# Mutating a nanobody against a Sphingomonas protein

The target was the short chain dehydrogenase-like proteobacteria domain-containing protein from Sphingomonas.

Target sequence: MRLTLEPGDDIAALVRAGAGESLVVVIPSMLDSLAMAQARASIGPLAIERSPATRVNAIVLVEGAASAHVDAAVNFLEQAQSTTGQVIEILPR

Starting nanobody, numbered sequentially along the chain: QVQLQESGGGLVQAGGSLRLSCAVSGISISDFAMYWYRQAPGKQRELVAIISSDDLELYADSAKGRFTISRDNTKNTVYLQMDNLKPEDTAVYYCNAILEGVEYWGQGTQVTVSS

This is the structural model for those sequences.
């Protein structure tokens, strides 16, 4: 399940409301530095909280990331059954 | 039968480099995403990098800027170039492929970074 974080969202509330075996939080590039640091740091603890029934991972968008690359990254994390609590970035090409 | 075999691990000083290889048989890596993971003693296994069938590269924060995933489809082999190694990178490194929800793992290769 893809969960898109909007500026000002409560990431814990977003993840706690998520359903299914795998949650992928998409973290936008437009967050200020404090909000970004808080969002990244929240993924590990939330993954522990939702374990073992639900995996929680995040993708940090870079400016100009193609939607197809974001879709592929979400799909990889949803398939990676041994992966939880990870924060990854998309590198172009 | 799908088989993955890692190699290239060893002992290296901090700041050094290693290149890991994952030789794959039973499938063509050109058709699938390939993954590198690592696991340090007493820690949870963590994702390091992913390379898609279209060569899109994804990296964990811990690997970004220091590690490079690549592949050679003619050798059916995936690589992890690790530069500027730190003691925190000490772990067993595994390659992985996922086919129709089934995970295939190699036996792992030990990387030890001395301070």
């Amino acid at each position: 399940m893809r969960l898109t974080l909007e500026p000002g969202d409560d990431i814990a509330a977003l993840v706690r409301a998520g359903a299914g075996e795998s949650l992928v939080v998409v973290i936008p590039s437009m967050l200020d530095s404090l909000a970004m640091a808080q969002a990244r740091a929240s993924i590990g603890p939330l993954a522990i909280e939702r374990s073992p029934a639900t995996r929680v991972n995040a993708i940090v968008l870079v400016e100009g990331a193609a939607s197809a690359h974001v879709d592929a990254a979400v799909n990889f994390l949803e398939q990676a059954q041994s992966t939880t609590g990870q924060v990854i970035e998309i590198l172009p090409r | 039968q799908v088989q993955l075999q890692e190699s290239g691990g060893g002992l290296v000083q901090a700041g050094g480099s290693l290149r890991l290889s994952c030789a794959v048989s039973g499938i063509s890596i050109s058709d699938f995403a390939m993954y590198w993971y690592r696991q340090a003693p007493g820690k949870q296994r963590e994702l390091v990098a992913i390379i898609s069938s279209d060569d899109l590269e994804l990296y964990a924060d811990s690997a970004k800027g220091r590690f490079t995933i690549s592949r050679d489809n003619t050798k059916n082999t995936v690589y992890l170039q690790m530069d500027n190694l730190k003691p925190e990178d000490t772990a067993v490194y595994y390659c992985n492929a996922i086919l129709e929800g089934v995970e295939y793992w190699g036996q792992g290769t030990q990387v030890t970074v001395s301070s």

Every structure here, and every gain, loss or tie in binding, was estimated by computation rather than measured.

## Step 1: L56T

With L56T, the nanobody was predicted to bind worse than the starting design, which remained the reference. In CDR2, Leu56 had rested against the target's helical His69. Threonine is shorter and more polar, but the mutant could not be placed reliably, so its contacts were unknown.

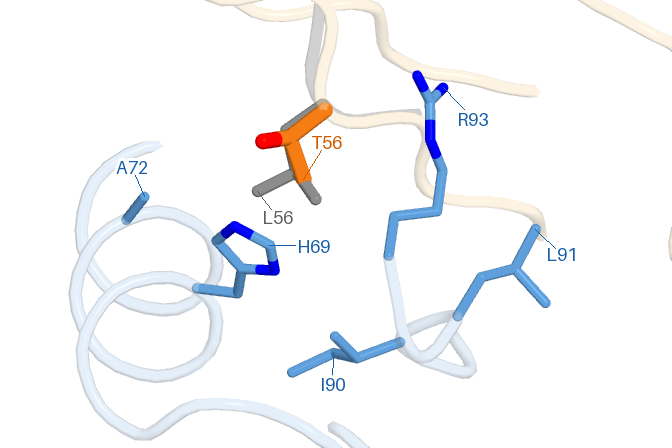
L56T near target His69 and Ile90, with the old side chain in gray, the new one in orange and target residues in blue. Throughout, dashed lines are the polar contacts of just the one model drawn; only those that persist from model to model count as bonds in the text.

## Step 2: Y35L, G101Q and E103Y

Combining Y35L in CDR1 with G101Q and E103Y in CDR3 was expected to give a weaker binder. Tyr35 and Gly101 had only grazed the target, whereas Glu103 had hydrogen-bonded to target Gln81 and Ser82. Losing its carboxylate may have mattered, though no dependable structure emerged to show this.

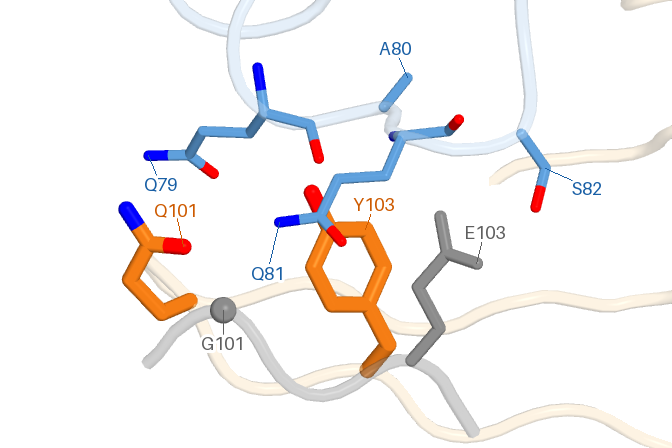
E103Y and G101Q, overlaid on the reference pose, near target Gln81 and Ser82.

## Step 3: L56E

The L56E mutant was predicted to bind more weakly. A charge replaced the hydrocarbon beside target His69, and the binding orientation became uncertain. Together with threonine, this suggested that the site preferred nonpolar bulk.

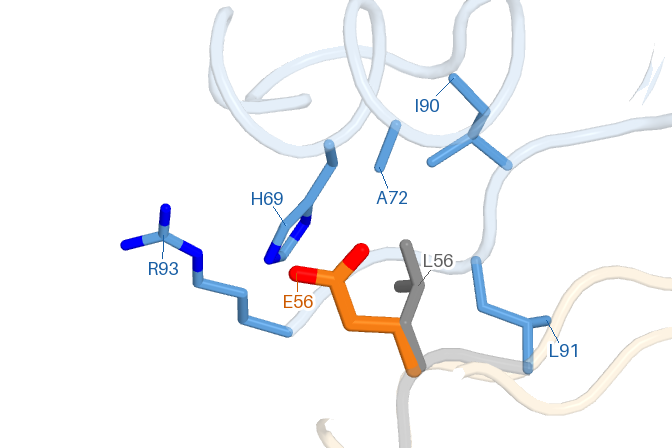
L56E near target His69, Ala72 and Ile90.

## Step 4: I50Y, L58V and Y59R

The CDR2 mutations I50Y, L58V and Y59R weakened predicted binding. Ile50 had touched target Phe76, Leu58 had covered target Ala73, Phe76, Ile88 and Ile90, and Tyr59 had paired its backbone with target Glu89. Reshaping this stretch may have spoiled the fit, but the modelled complex was too uncertain to say how.

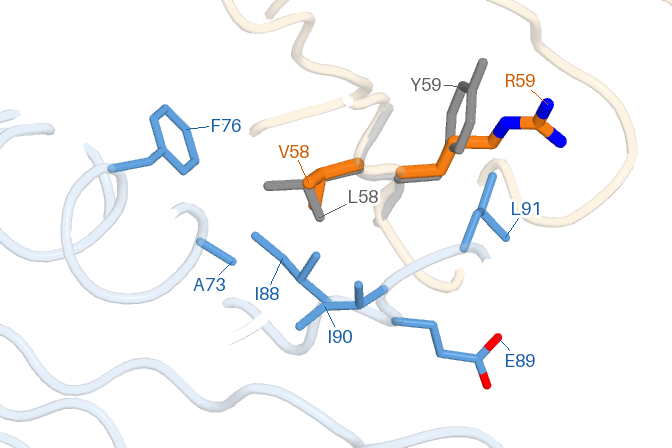
L58V and Y59R with target Ala73, Phe76 and Ile88 through Leu91.

## Step 5: L58M

L58M was predicted to bind better and became the reference. Met58 met the same hydrophobic target residues as leucine, spanning the helix at Ala73 and Phe76 and the strand at Ile88 and Ile90. Its flexible, unbranched side chain may have fitted them more easily. The binder's Tyr35 also settled against Phe76.

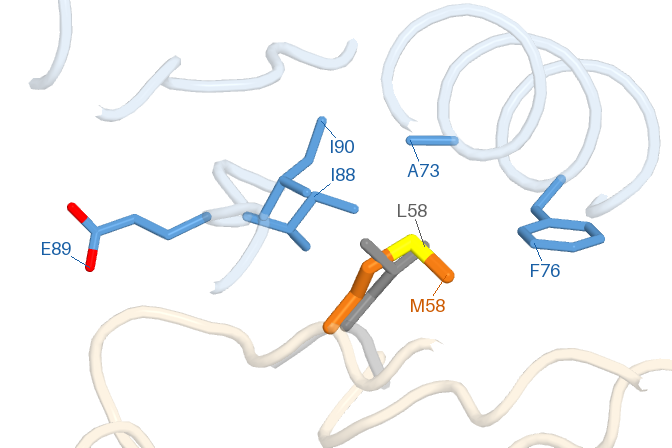
L58M with target Ala73, Phe76, Ile88 and Ile90.

## Step 6: L56Y

Adding L56Y gave a design expected to be a weaker binder, and it was dropped. Tyrosine kept leucine's contact with target His69, reached Ile90, Leu91 and Arg93, and hydrogen-bonded to the Leu91 backbone. These added contacts did not explain the decline.

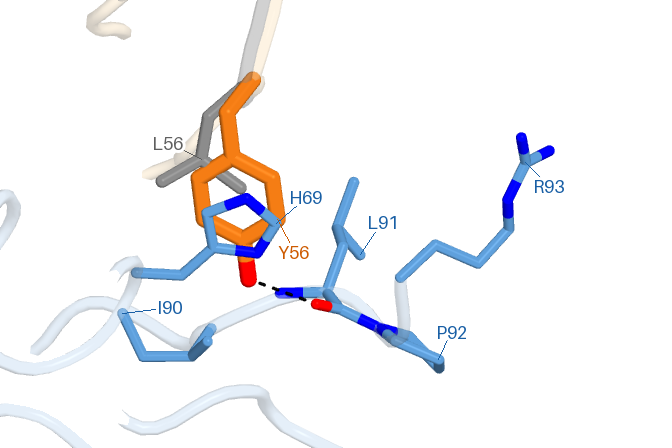
L56Y with target His69 and Ile90 through Arg93.

## Step 7: Y35F, S52V and M58V

With Y35F, S52V and M58V, the nanobody was predicted to bind far worse. All three original residues had touched target Phe76, and Tyr35 had hydrogen-bonded to its backbone. Phenylalanine lacks that hydroxyl, and valine lacks methionine's reach. Either could have contributed, but the mutant had no trustworthy placement.

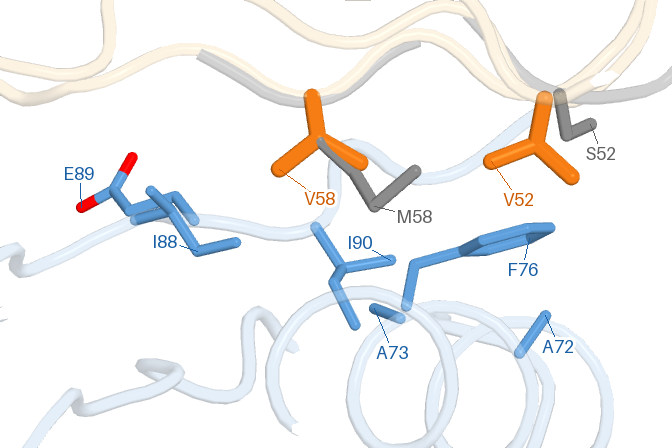
M58V and S52V near target Ala73, Phe76, Ile88 and Ile90.

## Step 8: I50V, L56V and G101A

The I50V, L56V and G101A variant was predicted to bind more weakly. The valines shortened side chains that had met target Phe76 and His69, respectively, while Gly101 had lacked a consistent partner. Reduced hydrophobic coverage was a possible cause, although the new interface could not be modelled with confidence.

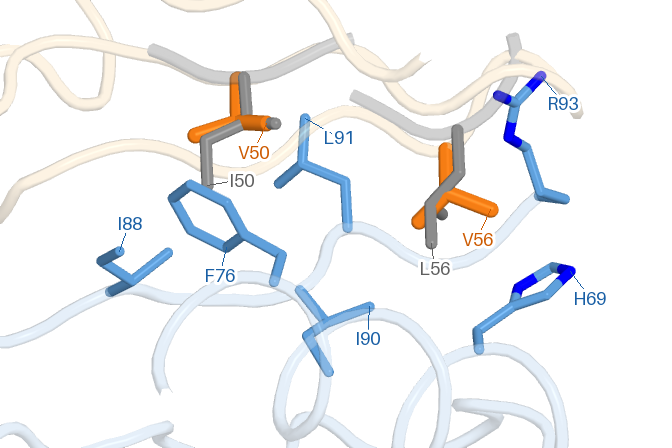
L56V and I50V near target His69, Phe76 and Ile88.

## Step 9: Y59I

Y59I was expected to make a stronger binder, and it joined L58M in the reference. Like tyrosine, Ile59 lay against target Leu91 and formed a backbone hydrogen bond with Glu89. Beta-branched residues favor extended backbones, so isoleucine may have steadied this pairing. Elsewhere, binder Asp61 gained contact with target Val87, while binder Tyr35 lost its packing against Phe76.

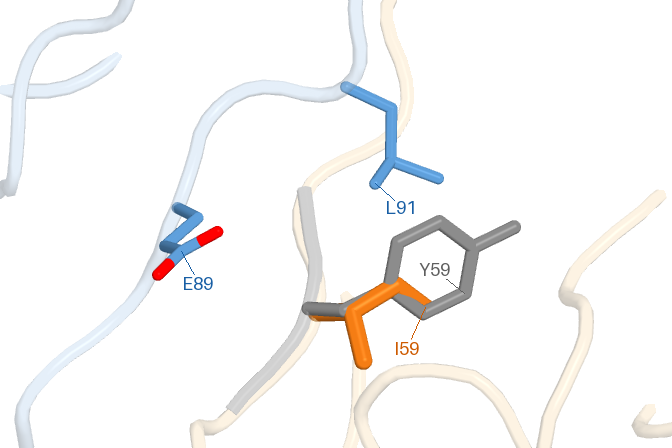
Y59I beside target Glu89 and Leu91.

## Step 10: L56Y

On the updated reference, L56Y was predicted to bind far more weakly. Leucine had touched target His69 and Ile90, and tyrosine again extended to Leu91 and Arg93, bonding to the Leu91 backbone. However, the binder's neighboring Glu57 lost its own backbone hydrogen bond to Leu91. In this orientation, the ring may have disturbed the pairing between the chains.

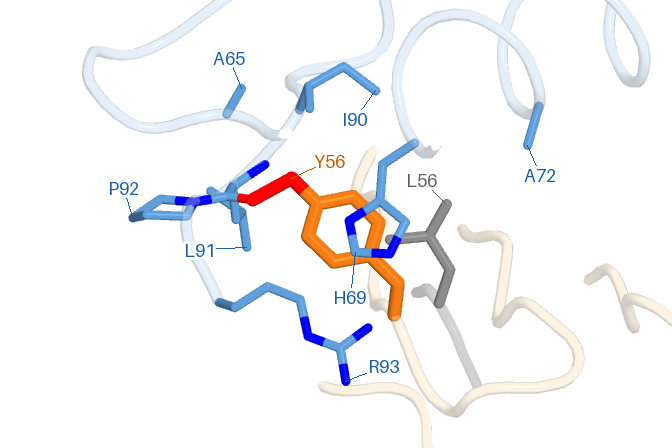
L56Y with target His69, Ile90, Leu91 and Arg93.

## Step 11: D54E

D54E left predicted binding about the same and was not kept. Neither acidic side chain made lasting contact with the target from this CDR2 position, so the extra methylene probably had little to affect.

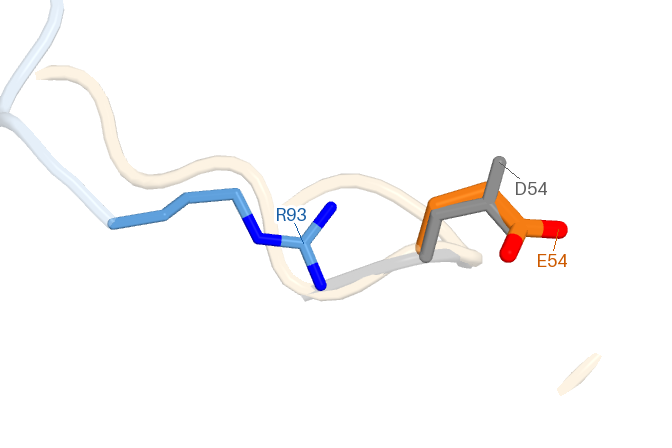
D54E shown with target Arg93.

## Step 12: M58Y

The M58Y mutant was expected to be a much weaker binder. Methionine had fitted among target Ala73, Phe76, Ile88 and Ile90. A rigid ring with a polar tip may have suited that space poorly, though no reliable arrangement was found.

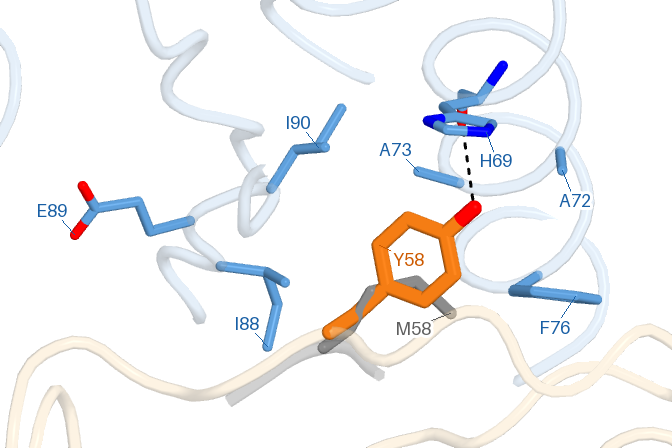
M58Y near target Ala73, Phe76, Ile88 and Ile90.

## Step 13: Y35A, D54E and L56Y

Carrying Y35A, D54E and L56Y, the nanobody was predicted to bind far more tightly, and all three entered the reference. Where Leu56 had touched target His69 and Ile90, Tyr56 now lay along the helix at Ala68, His69 and Ala72. Glu54 still had no regular partner.

Ala35 traded tyrosine's hydrogen bond for nonpolar contact with target Phe76. The framework residues Tyr37 and Leu47 also met Phe76, while binder Ser52 and Met58 left it. Leu47 gave up target Thr83 and gained a hydrogen bond from its backbone to Gln86.

Alone, D54E had been neutral and L56Y harmful. Shrinking residue 35 may have let the interface resettle and given Tyr56 a better seat, but Y35A was never tested by itself.

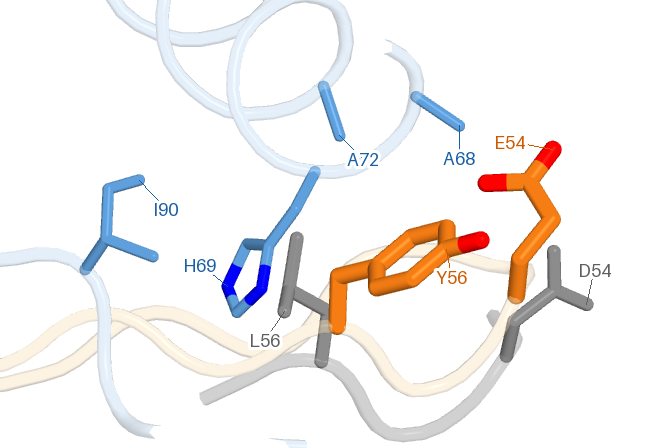
L56Y and D54E with target Ala68, His69, Ala72 and Ile90.

## Step 14: Y56D

Predicted binding became far worse with Y56D. Aspartate touched and hydrogen-bonded to target His69 but gave up Ala68 and Ala72. Binder Glu57 and Glu100 also lost hydrogen bonds to target His69 and Gln79, respectively. New polar contacts, including binder Glu103 with target Ser82, apparently could not make up for the ring's broad surface.

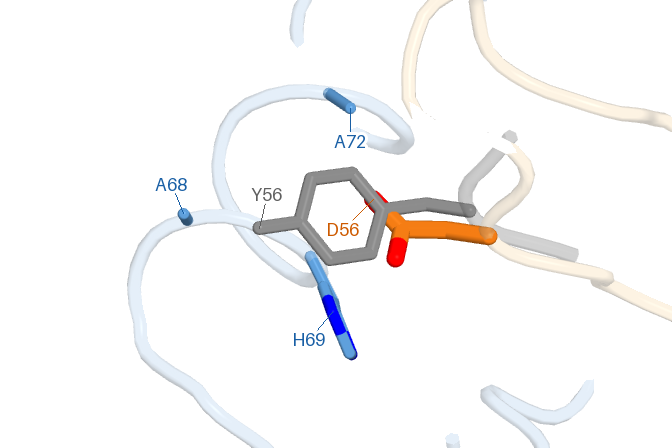
Y56D beside target Ala68, His69 and Ala72.

## Step 15: M58W

M58W was predicted to bind much more weakly. Tryptophan retained target Ala73, Ile88 and Ile90 and added Ala72, Glu89 and a hydrogen bond to His69. Meanwhile, binder Ile50 lost Ile88 and binder Tyr56 lost Ala72, suggesting that the large ring displaced its neighbors.

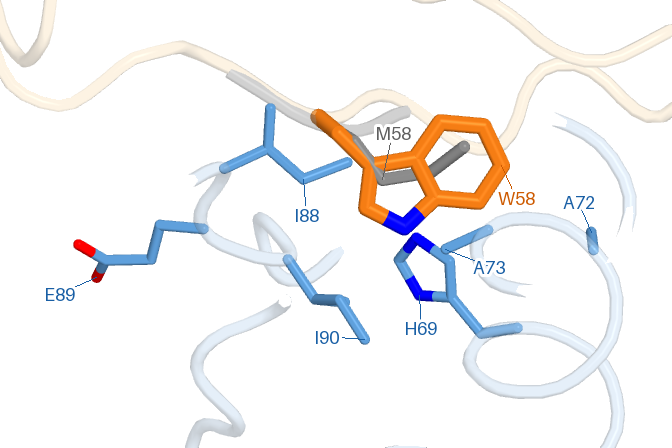
M58W with target His69, Ala72, Ala73 and Ile88 through Ile90.

## Step 16: Y56L, M58L and I59Y

Restoring starting residues through Y56L, M58L and I59Y was expected to yield a far weaker binder. Leu56 missed target Ala72, Leu58 shifted from Ile88 toward the helix, and Tyr59 left Leu91 for Arg93. The backbone bonds from binder residues 57 and 59 to target Leu91 and Glu89 vanished. CDR2 seemed to have peeled off the strand, though no single mutation could be blamed.

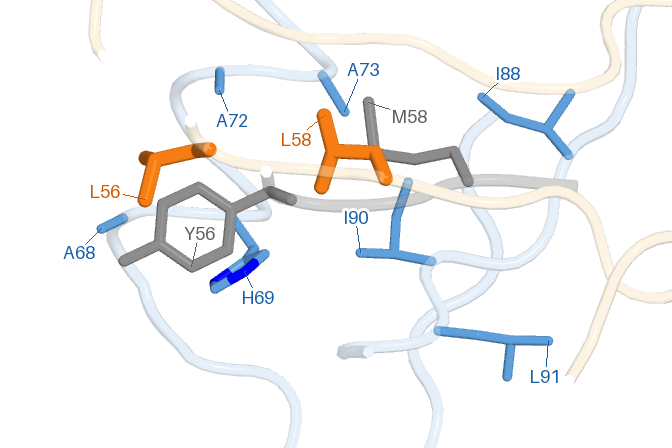
M58L and Y56L with target Ala68, His69, Ala72, Ile88 and Ile90.

## Step 17: A33I, E57M and I98M

A design with A33I, E57M and I98M, one in each CDR, was predicted to bind worse. Each position kept its target partners: Phe76 for residue 33, His69 and Leu91 for 57, and Phe76, Gln79 and Ala80 for 98. Elsewhere, binder Ile50 lost target Ile88, Tyr56 lost Ala72, and Glu100 lost its bond to Gln79. The altered shapes may have nudged the surfaces apart.

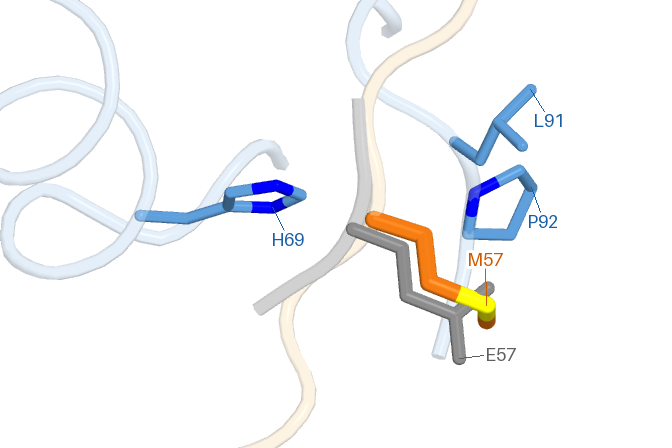
E57M near target His69, Leu91 and Pro92.

## Step 18: I50V, Y56T and I59Y

Together, I50V, Y56T and I59Y were expected to make a weaker binder. Val50 kept target Phe76 but lost Ile88, and Thr56 reached only His69. Tyr59 preserved the backbone bond to target Glu89 and the contact with Leu91. Thinner coverage by the smaller side chains was a plausible cause, although the effects were not separated.

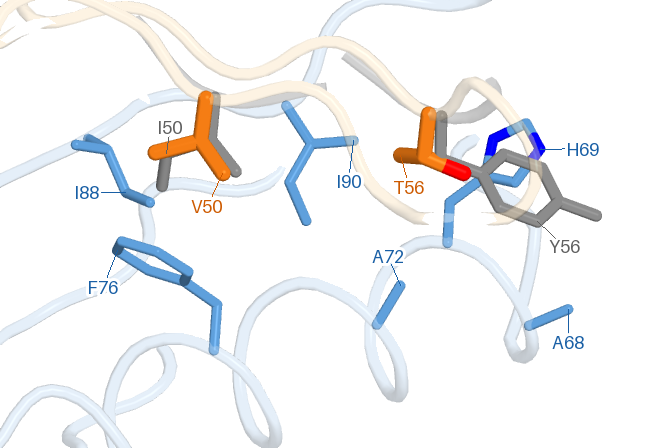
Y56T and I50V with target Ala68, His69, Ala72, Phe76 and Ile88.

## The design with Y35A, D54E, L56Y, M58 and I59

The best design overall came from step 13. It carried Y35A, D54E, L56Y, L58M and Y59I, and was predicted to bind far better than the start.

Final sequence: QVQLQESGGGLVQAGGSLRLSCAVSGISISDFAMAWYRQAPGKQRELVAIISSEDYEMIADSAKGRFTISRDNTKNTVYLQMDNLKPEDTAVYYCNAILEGVEYWGQGTQVTVSS

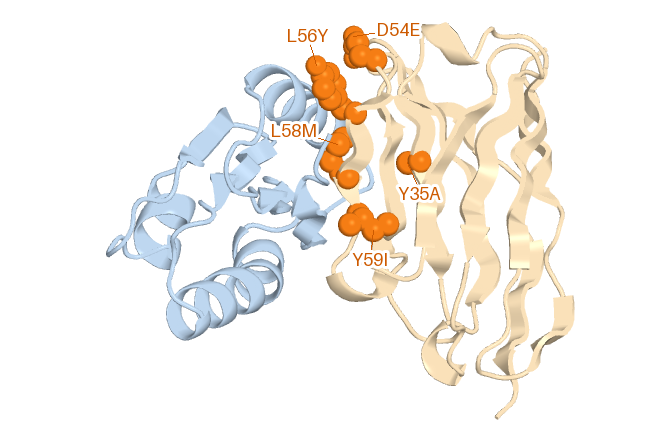
The final complex, with the target in pale blue, the binder in pale orange and side chains that differ from the start as orange spheres.

## What this target wanted from a binder

The predictions favored a largely nonpolar cradle around target Phe76, built from small binder residues at 33 and 35 together with Tyr37, Leu47, Ile50 and Ile98. In CDR2, they favored flexible methionine at 58 between the target's helix and strand, isoleucine at 59, and intact backbone bonds from 57 and 59 to target Leu91 and Glu89. Tyrosine at 56 was favored only in designs containing Ala35, where it lay along the helix.

Polar contacts completed the modelled interface. Binder Asp61 and Lys64 formed salt bridges with target Arg40 and Glu89, and CDR3 hydrogen-bonded to target Gln79 and Gln81.

The predictions disfavored aromatic rings at 58 and small polar or acidic residues at 56. They also argued against adding contacts at the expense of a neighbor's packing or the backbone pairing.